# Tuning an antibody Fv against a cyanobacterial cupin

The target is a Cupin 2 conserved barrel domain protein from Cyanophyceae, possibly a single domain of it. The site spans several strands and their neighbouring loops, mixing hydrophobic side chains with charged and polar ones.

Target sequence: MVATLASPPTTSIHLPDLIQYPASGVYSRILARDAVCRSSLFCLTAGTEIDKHTAPHNATIHIVEGAGKLTFQNEARFLEAGRFITVPAQIPYAIKALSNMTFVLTHSVNI

The binder is an antibody Fv with a heavy chain (HC) and a light chain (LC).

Starting design: VH: EVKLVESGPELKKPGETVKISCKASGFNFTNYGINWVKQAPGKGLKWMGWIMVGTGEPTYADDFKGRFAFSLETSASTAYLQINNLKNEDTATYFCARSSPPDFGMDYWGQGTTLTVSS VL: DIVMTQAPATLSVTPGDRVSLSCRASQSVYWELYWYQQKSHESPRLLLKYASYPLSGIPSRFSGSGSGSDFTLTINSVEPEDVGMYYCQNVYDEPLTFGGGTKLEIK

This is the structural model for those sequences.
């Protein structure tokens, strides 16, 4: 940690109140952010894909509801409510919603 | 191959309307957003806003609330920028650019549509 | 709106020079800053995401640094094909504003 960072304010969010599914595709919004982290809510309508991409930050993915598939490296993992996944920086991954699926994605600075 | 192909150059008079198209291919259109960016002659890039293809929900920068409308023809993988009541200051090149979740970087751009508005 | 200020407006250099292009935000954007290159008569090209992370295929001579409100794009050894405009963009909060640009040219 190199910066003189202030403590973030306390945030309490009831995620089900924010969930919205579009007719197709992605709905997203930022839940919280500070100098080292950004957490966003993603709501994917069934059949939606986030194509394979590489993030320069460490990522965590926490499935709130629904079902899907995560592909990274040479693996695939079934996604379901309660699943918590970490993906190190620079590791490519893709997400496919098999049902309407909501997850929290947190990007954090790779120190 | 990911491509965004915009409609050809437009010559218009003040008070007219123009509709610029941006046809996407090589990717699943509904999984992305389409941004619109204005570049007046000899000037820099100005972000106009974007439309999330899946939701159809547009977001406009303040300077582009009013005469400007983003729309979609999803079955044709096409985004549209409409400018009503054209003014001379609308003379510019207009780019469409896709943005992909989760970071929404504008990684692929159309070739730009040149609009000239003159009396 | 977050105002992005780029300096210098024009940078005239000799091939092989190391150059730095400045981008300053009117408020902290943390690491949420992207860099674009636009060559004459071309569409912009995304160079760097998150201030410092190059896209695939970007030459290694391009690097980025900074966080918060002060950012730098560095070209370690300028090549003639690097001539063009360079823009920074706030991606922290809407509107996703661009800087005014820096023109890089060869003497």
């Amino acid at each position: 940690m190199v910066a003189t960072l202030a403590s973030p304010p306390t945030t309490s969010i009831h995620l089900p109140d924010l969930i919205q599914y579009p007719a197709s595709g992605v709905y997203s919004r930022i839940l919280a952010r500070d100098a080292v982290c950004r957490s966003s809510l993603f709501c994917l309508t069934a059949g939606t894909e986030i194509d394979k991409h590489t993030a320069p930050h460490n990522a965590t993915i926490h499935i709130v509801e629904g079902a899907g598939k995560l592909t990274f490296q040479n693996e695939a993992r079934f996604l379901e409510a309660g699943r918590f996944i970490t993906v190190p920086a620079q590791i490519p991954y893709a997400i496919k919603a098999l049902s309407n699926m909501t997850f929290v994605l947190t990007h954090s600075v790779n120190i | 191959e990911v491509k965004l192909v915009e409609s050809g150059p437009e010559l218009k008079k003040p008070g007219e309307t123009v509709k610029i198209s941006c046809k996407a291919s090589g990717f699943n259109f509904t999984n992305y957003g389409i941004n619109w960016v204005k570049q007046a002659p000899g000037k820099g890039l100005k972000w106009m806003g974007w439309i999330m293809v899946g939701t159809g929900e547009p977001t406009y920068a303040d300077d582009f609330k009013g005469r400007f409308a983003f729309s979609l023809e999803t079955s044709a993988s096409t985004a549209y920028l409409q400018i009503n009541n054209l003014k001379n200051e609308d003379t510019a090149t207009y780019f469409c650019a896709r943005s992909s979740p989760p970071d929404f970087g504008m990684d692929y751009w159309g070739q730009g549509t040149t609009l000239t508005v003159s009396s | 709106d977050i105002v992005m200020t780029q300096a210098p407006a024009t940078l005239s250099v000799t091939p092989g020079d190391r150059v730095s292009l400045s981008c300053r935000a009117s408020q902290s954007v943390y690491w949420e800053l992207y860099w674009y290159q636009q060559k004459s008569h071309e569409s912009p090209r995304l160079l760097l995401k998150y201030a410092s992370y190059p896209l695939s295929g970007i030459p290694s001579r391009f690097s980025g640094s900074g966080s918060g409100s002060d950012f730098t794009l560095t070209i370690n050894s300028v090549e003639p094909e690097d001539v063009g405009m360079y823009y920074c963009q706030n991606v922290y909060d809407e509107p996703l504003t661009f800087g005014g640009g820096t023109k890089l040219e060869i003497k």

Numbering runs sequentially along each chain, not by an antibody scheme, and residues without HC or LC belong to the target. All structures and binding effects here are computed, not measured. Each variant is made from the template, the best design so far, and compared with it.

## 1. LC Tyr30→Ser

Problem: Is LC Tyr30→Ser predicted to be deleterious to binding?

Solution: No, it is neutral, and the template stays. In CDR-L1, the tyrosine rests against target Asp34 and Ala35. Serine instead hydrogen-bonds to the Ala35 backbone, apparently an even trade.

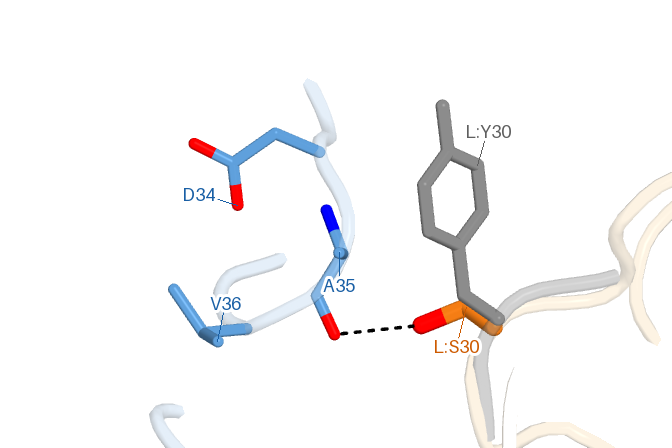
LC Tyr30→Ser near Asp34, Ala35 and Val36, with the old side chain gray, the new one orange and target residues blue. Each close-up shows one of several predicted models, with close polar atoms joined by dashes; the text counts only contacts that most of the models share.

## 2. LC Trp31→Tyr

Problem: Is complex formation favoured or disfavoured by LC Trp31→Tyr?

Solution: Disfavoured, by prediction. This CDR-L1 tryptophan touches target Ala35, Val36, Cys37, Arg38, His57 and Val109, and hydrogen-bonds to His57. Tyrosine keeps only Val109, while CDR-H3 loses packing on Phe42 and Leu105. The smaller ring probably cannot span the same surface, and tryptophan stays.

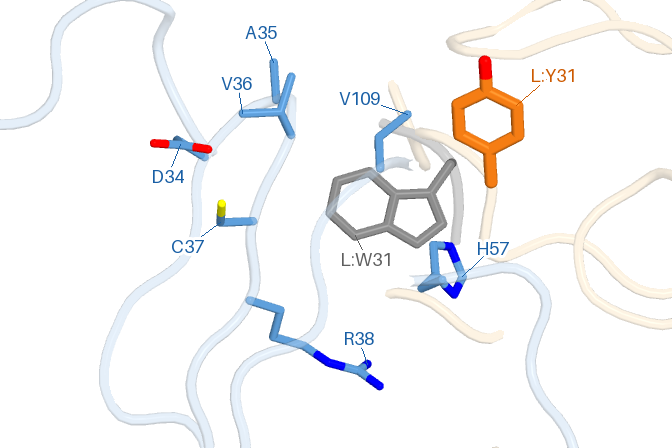
LC Trp31→Tyr with target Ala35, Arg38, His57 and Val109.

## 3. LC Tyr50→Arg

Problem: Is the LC Tyr50→Arg variant expected to bind worse than the template?

Solution: No, it is equivalent, and is not adopted. In CDR-L2, both side chains lie against target Pro56 and His57. Arginine exchanges a hydrogen bond to Arg38 for one to His57 and brings its positive charge close to Arg38. HC contacts also rearrange, so gains and losses may cancel.

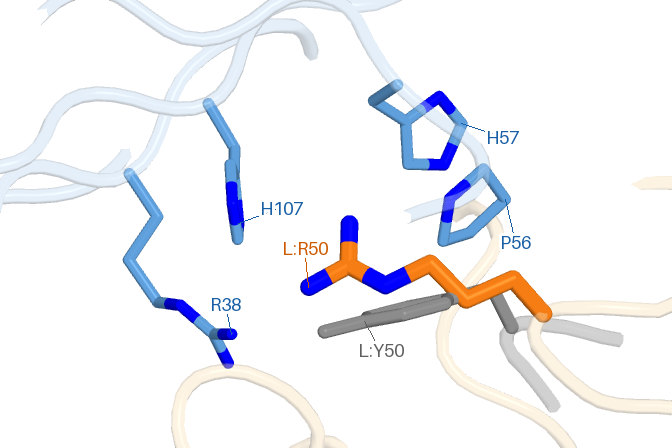
LC Tyr50→Arg with target Arg38, Pro56 and His57.

## 4. HC Gly54→Tyr

Problem: Does HC Gly54→Tyr make the binder stick better to the target?

Solution: No, it makes predicted binding far worse, so glycine stays. This CDR-H2 residue only grazes target Pro22, Ala23 and Ser24. With tyrosine, the complex cannot be modelled reliably. The ring may be too bulky here, but there are no dependable contacts to confirm that.

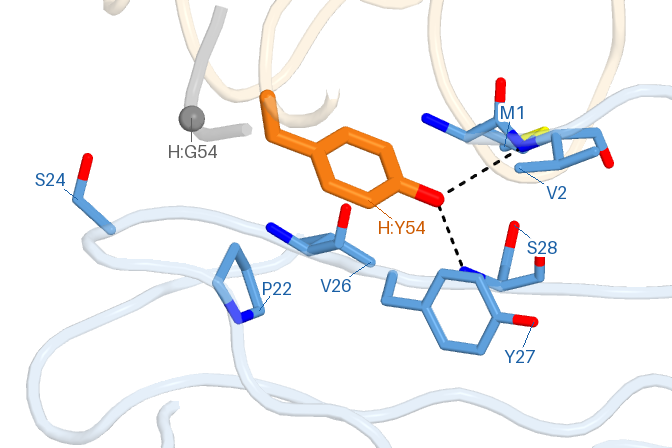
HC Gly54→Tyr with target Pro22, Ser24, Val26 and Tyr27.

## 5. LC Asp93→Ser

Problem: Good or bad for predicted binding: LC Asp93→Ser?

Solution: Neither, and the template is unchanged. The CDR-L3 aspartate forms a salt bridge with target Arg33, which serine scarcely reaches. The bridge seems dispensable, perhaps because pairing the charges only just repays the cost of shedding water.

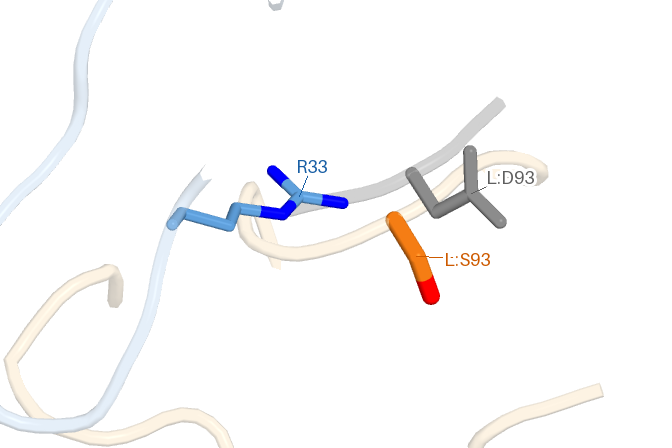
LC Asp93→Ser with target Arg33.

## 6. LC Glu32→Asp

Problem: Is LC Glu32→Asp deleterious to binding?

Solution: No; it is predicted to be advantageous, and this variant becomes the template. Either acid at this CDR-L1 position makes a salt bridge with target Arg38, but aspartate is one methylene shorter. Elsewhere, HC Tyr32 gains packing on Asp51 and HC Pro102 on His107, while HC Pro101 takes over Phe42 from HC Pro102 and HC Phe104. The shorter link may let the HC settle more favourably.

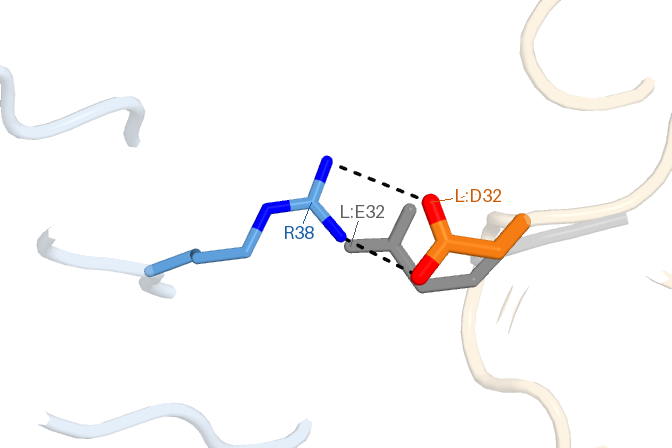
LC Glu32→Asp with target Arg38.

## 7. LC Tyr30→Arg

Problem: Does LC Tyr30→Arg favour or disfavour the modelled complex?

Solution: It disfavours it, and tyrosine stays. Arginine keeps the contact with target Ala35 and replaces packing on Asp34 with hydrogen bonds to the Asp34 and Cys37 backbones. Some HC packing changes too. These contacts do not clearly explain the loss, though confining a long, charged side chain may be costly.

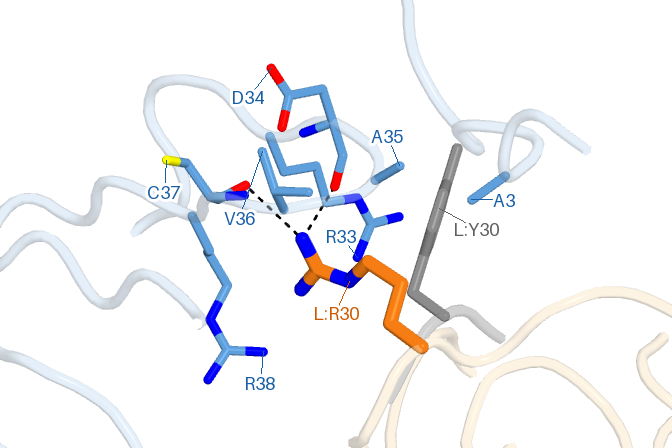
LC Tyr30→Arg with target Arg33, Asp34, Ala35, Cys37 and Arg38.

## 8. HC Thr30→Ile

Problem: Is the HC Thr30→Ile variant a worse binder than the template?

Solution: No, it is computed to be equivalent, and is not carried forward. The CDR-H1 threonine just brushes target Ser24 and Gly25. Isoleucine packs against Ser24, but a small polar residue probably offers little hydrophobic surface to bury.

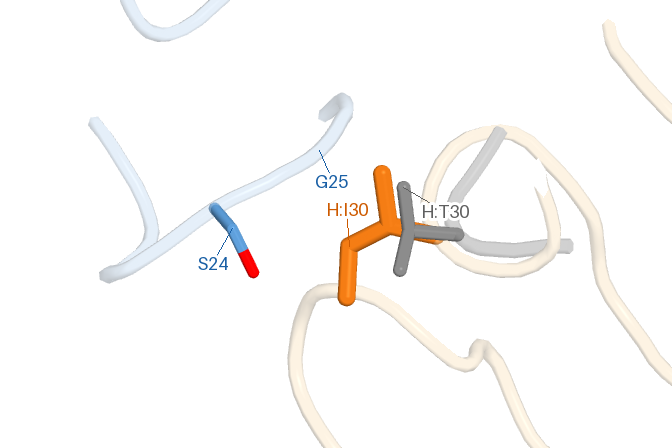
HC Thr30→Ile with target Ser24 and Gly25.

## 9. LC Tyr30→Gly

Problem: In your view, does LC Tyr30→Gly tighten the binder's hold?

Solution: No, predicted binding stays roughly where it was, and so does the template. Glycine gives up the ring's contacts with target Asp34 and Ala35 and makes no lasting ones itself, suggesting that the ring contributes little. The HC loses the same packing as in variant 7, so those losses alone are unlikely to explain arginine's penalty.

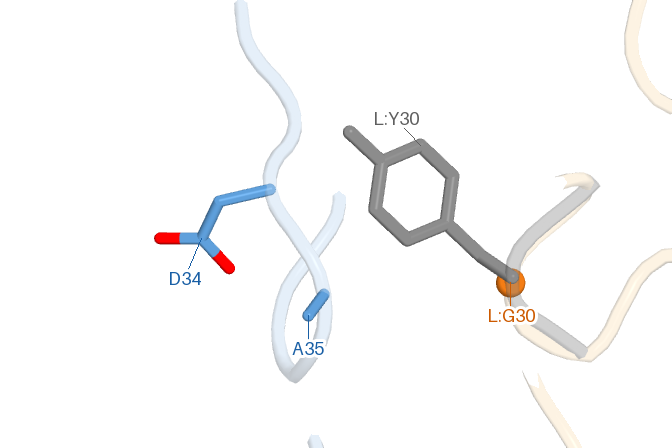
LC Tyr30→Gly with target Asp34 and Ala35.

## 10. LC Tyr30→Asn

Problem: Good or bad for binding: LC Tyr30→Asn?

Solution: Neither, by prediction, so tyrosine remains. Asparagine still touches target Ala35 and swaps packing on Asp34 for a hydrogen bond to its backbone, while LC Tyr53 loses a hydrogen bond to Thr54. As with serine, bonding to this loop brings no evident net benefit.

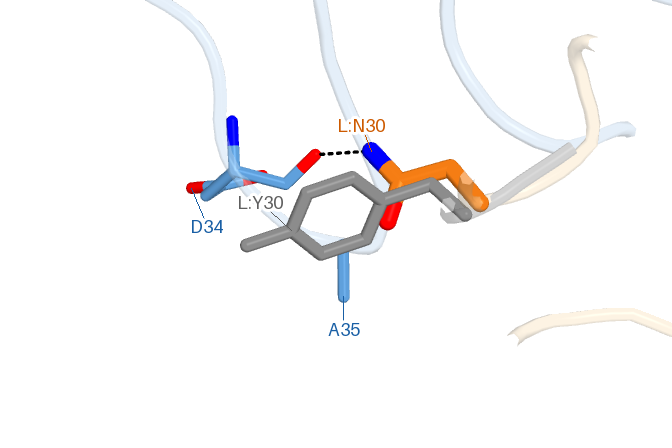
LC Tyr30→Asn with target Asp34 and Ala35.

## 11. HC Gly54→Ala

Problem: Is HC Gly54→Ala expected to be deleterious to binding?

Solution: No, it is neutral, and is not adopted. In the current template, the glycine backbone hydrogen-bonds to target Ser24. Alanine instead nestles against Pro22 and Val26 as the binder shifts and CDR-H1 contacts rearrange. There seems to be room to accommodate a methyl group, unlike a tyrosine ring.

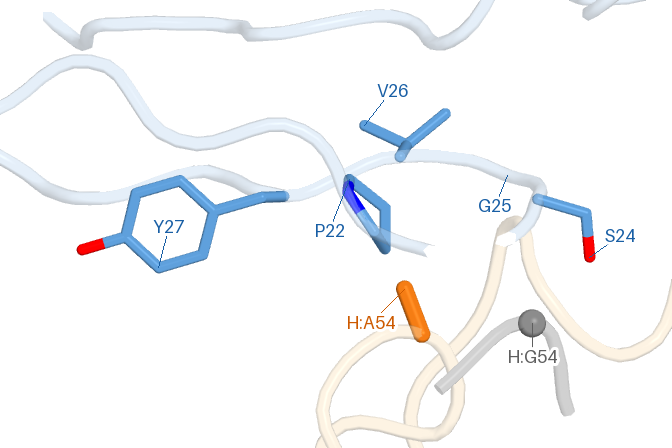
HC Gly54→Ala with target Pro22, Ser24 and Val26.

## 12. LC Tyr50→Ile

Problem: Is complex formation favoured or disfavoured by LC Tyr50→Ile?

Solution: It is predicted to be disfavoured, so the template stands. Tyrosine now covers target Ala55, Pro56 and His57, and isoleucine loses Ala55. The binder moves, and HC Tyr32 loses its hydrogen bond and packing with Asp51. A short, branched side chain may lack the reach this loop needs.

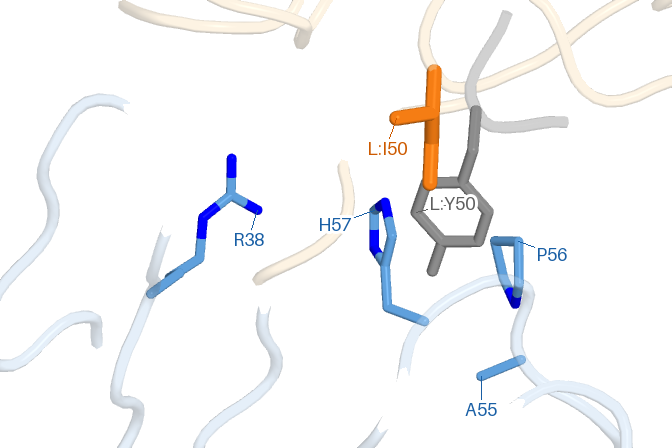
LC Tyr50→Ile with target Arg38, Ala55, Pro56 and His57.

## 13. LC Tyr50→Asp

Problem: Is the LC Tyr50→Asp variant predicted to bind worse than the template?

Solution: Yes, it is worse, and is set aside. Aspartate keeps target Pro56 and His57, loses Ala55 and forms no salt bridge with nearby Arg38. The pose again shifts. Since arginine is tolerated on the earlier template while isoleucine and aspartate do poorly here, length may matter more than charge.

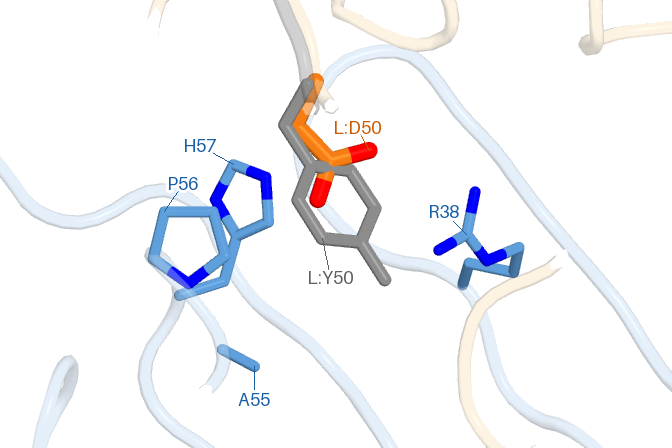
LC Tyr50→Asp with target Arg38, Ala55, Pro56 and His57.

## 14. HC Pro102→Phe

Problem: Would you expect HC Pro102→Phe to make the binder stick better?

Solution: Yes, it improves predicted binding and joins LC Asp32 in the template. In CDR-H3, proline contacts target His53, Leu105 and His107. Phenylalanine lies against Phe42, Ile50, His53 and Leu105, and its backbone hydrogen-bonds to Arg38. The large ring plausibly fills this mostly hydrophobic patch better.

The binder also repositions. HC Tyr32 lets go of Asp51, HC Asn28 bonds to the Glu49 backbone, and HC Thr30 forms a backbone-to-backbone hydrogen bond with Val26.

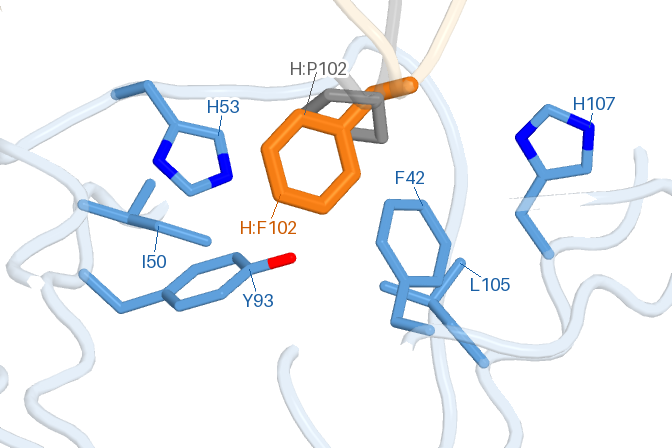
HC Pro102→Phe with target Phe42, Ile50, His53 and Leu105.

## 15. HC Thr30→Leu

Problem: Good or bad for computed binding: HC Thr30→Leu?

Solution: Bad, so threonine stays. In this template it leans on target Ser24 as well as bonding to the Val26 backbone. Leucine only skims Ser24, Gly25 and Val26, and HC Met52 loses contact with Tyr27. Leucine may seat CDR-H1 less well along this stretch.

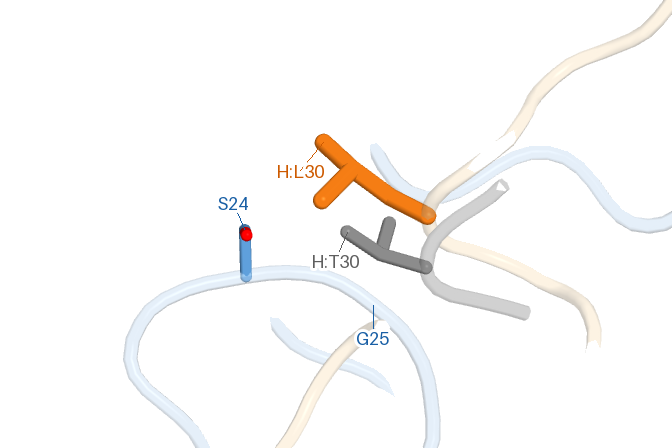
HC Thr30→Leu with target Ser24 and Gly25.

## 16. HC Thr55→Ala

Problem: Is HC Thr55→Ala deleterious to binding?

Solution: Yes, it is predicted to be deleterious, and is not kept. The CDR-H2 threonine sits against target Tyr27, whereas alanine makes only glancing contact with Pro22. Lost packing on the aromatic ring is the likely cost, despite added CDR-L1 contacts with Asp34 and His57.

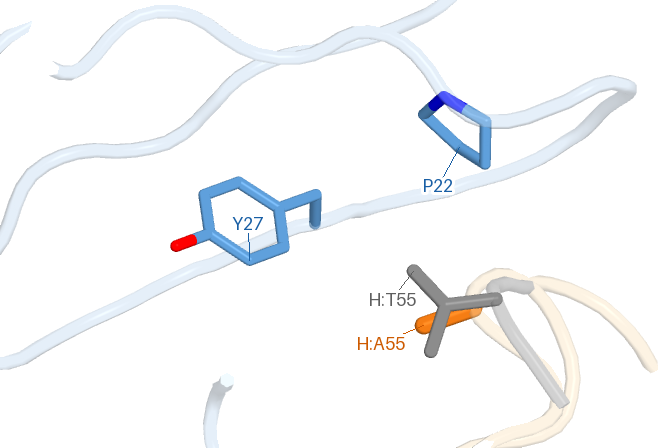
HC Thr55→Ala with target Pro22 and Tyr27.

## 17. HC Pro101→Phe

Problem: Is the modelled complex favoured or disfavoured by HC Pro101→Phe?

Solution: Favoured, and the variant becomes the template. This CDR-H3 proline touches only target Phe42. Phenylalanine keeps that contact and extends to Val26 and Ser28, with no contact changes elsewhere. The gain probably comes from burying more of the strand surface beside HC Phe102.

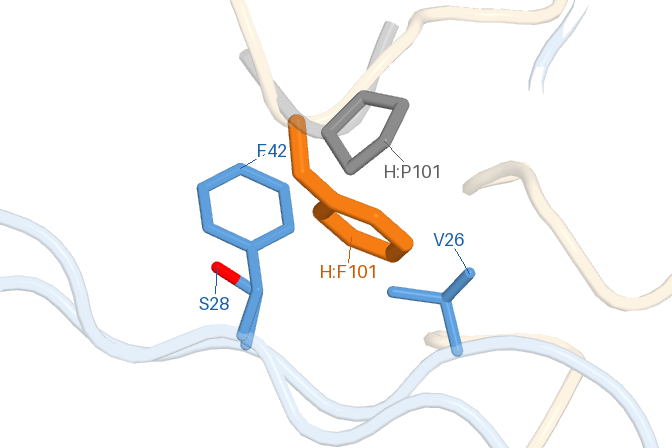
HC Pro101→Phe with target Val26, Ser28 and Phe42.

## 18. HC Thr30→Leu

Problem: With HC Phe101 in place, is the HC Thr30→Leu variant worse at binding than the template?

Solution: Yes, it is predicted to be far worse, and threonine stays. Both residues make the backbone hydrogen bond with target Val26, so the contacts do not explain the drop. Threonine and the tolerated isoleucine are both β-branched, which might suit the loop, but isoleucine's result comes from an earlier template and pose.

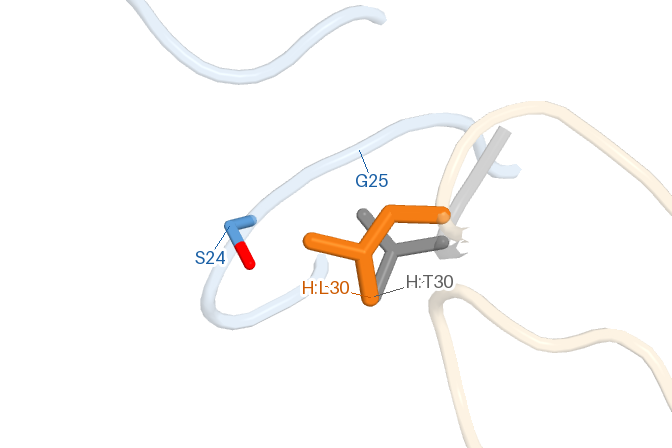
HC Thr30→Leu with target Ser24 and Gly25.

## The resulting design

The best design is variant 17, combining LC Glu32→Asp, HC Pro102→Phe and HC Pro101→Phe. It is predicted to bind far better than the starting design, and its interface is modelled with confidence.

Final sequence: VH: EVKLVESGPELKKPGETVKISCKASGFNFTNYGINWVKQAPGKGLKWMGWIMVGTGEPTYADDFKGRFAFSLETSASTAYLQINNLKNEDTATYFCARSSFFDFGMDYWGQGTTLTVSS VL: DIVMTQAPATLSVTPGDRVSLSCRASQSVYWDLYWYQQKSHESPRLLLKYASYPLSGIPSRFSGSGSGSDFTLTINSVEPEDVGMYYCQNVYDEPLTFGGGTKLEIK

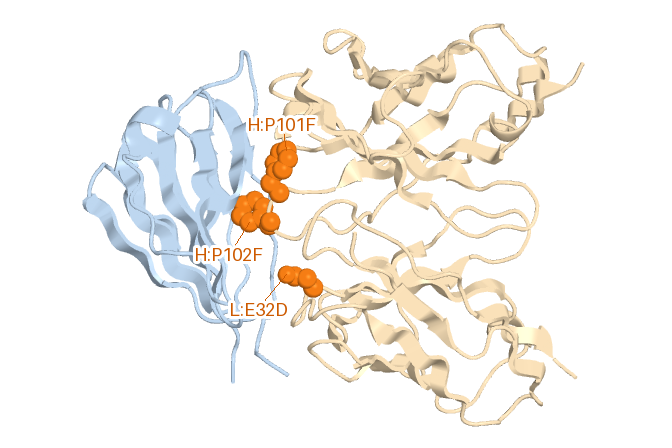
The whole final complex, with the target pale blue, the binder pale orange and the side chains that differ from the start as orange spheres.

## What this target wants from a binder

The predictions favour large hydrophobic rings at HC positions 101 and 102, where phenylalanines together cover target Val26, Ser28, Phe42, Ile50, His53 and Leu105. At LC position 32, they prefer the shorter acid, aspartate, as the partner of Arg38.

Around this core, they favour keeping LC Trp31, which ends up against Val109, HC Thr55 against Tyr27, and HC Thr30 beside the Val26 backbone. LC position 50 appears to need a long side chain, such as tyrosine, over Pro56 and His57. There is more freedom at LC position 30, which accepts serine, glycine or asparagine, and LC position 93, which accepts serine, at least on the templates tested.

The predictions argue against tyrosine at HC position 54, leucine at HC position 30 and arginine at LC position 30. They also discourage trimming LC Trp31, LC Tyr50 or HC Thr55 to smaller side chains.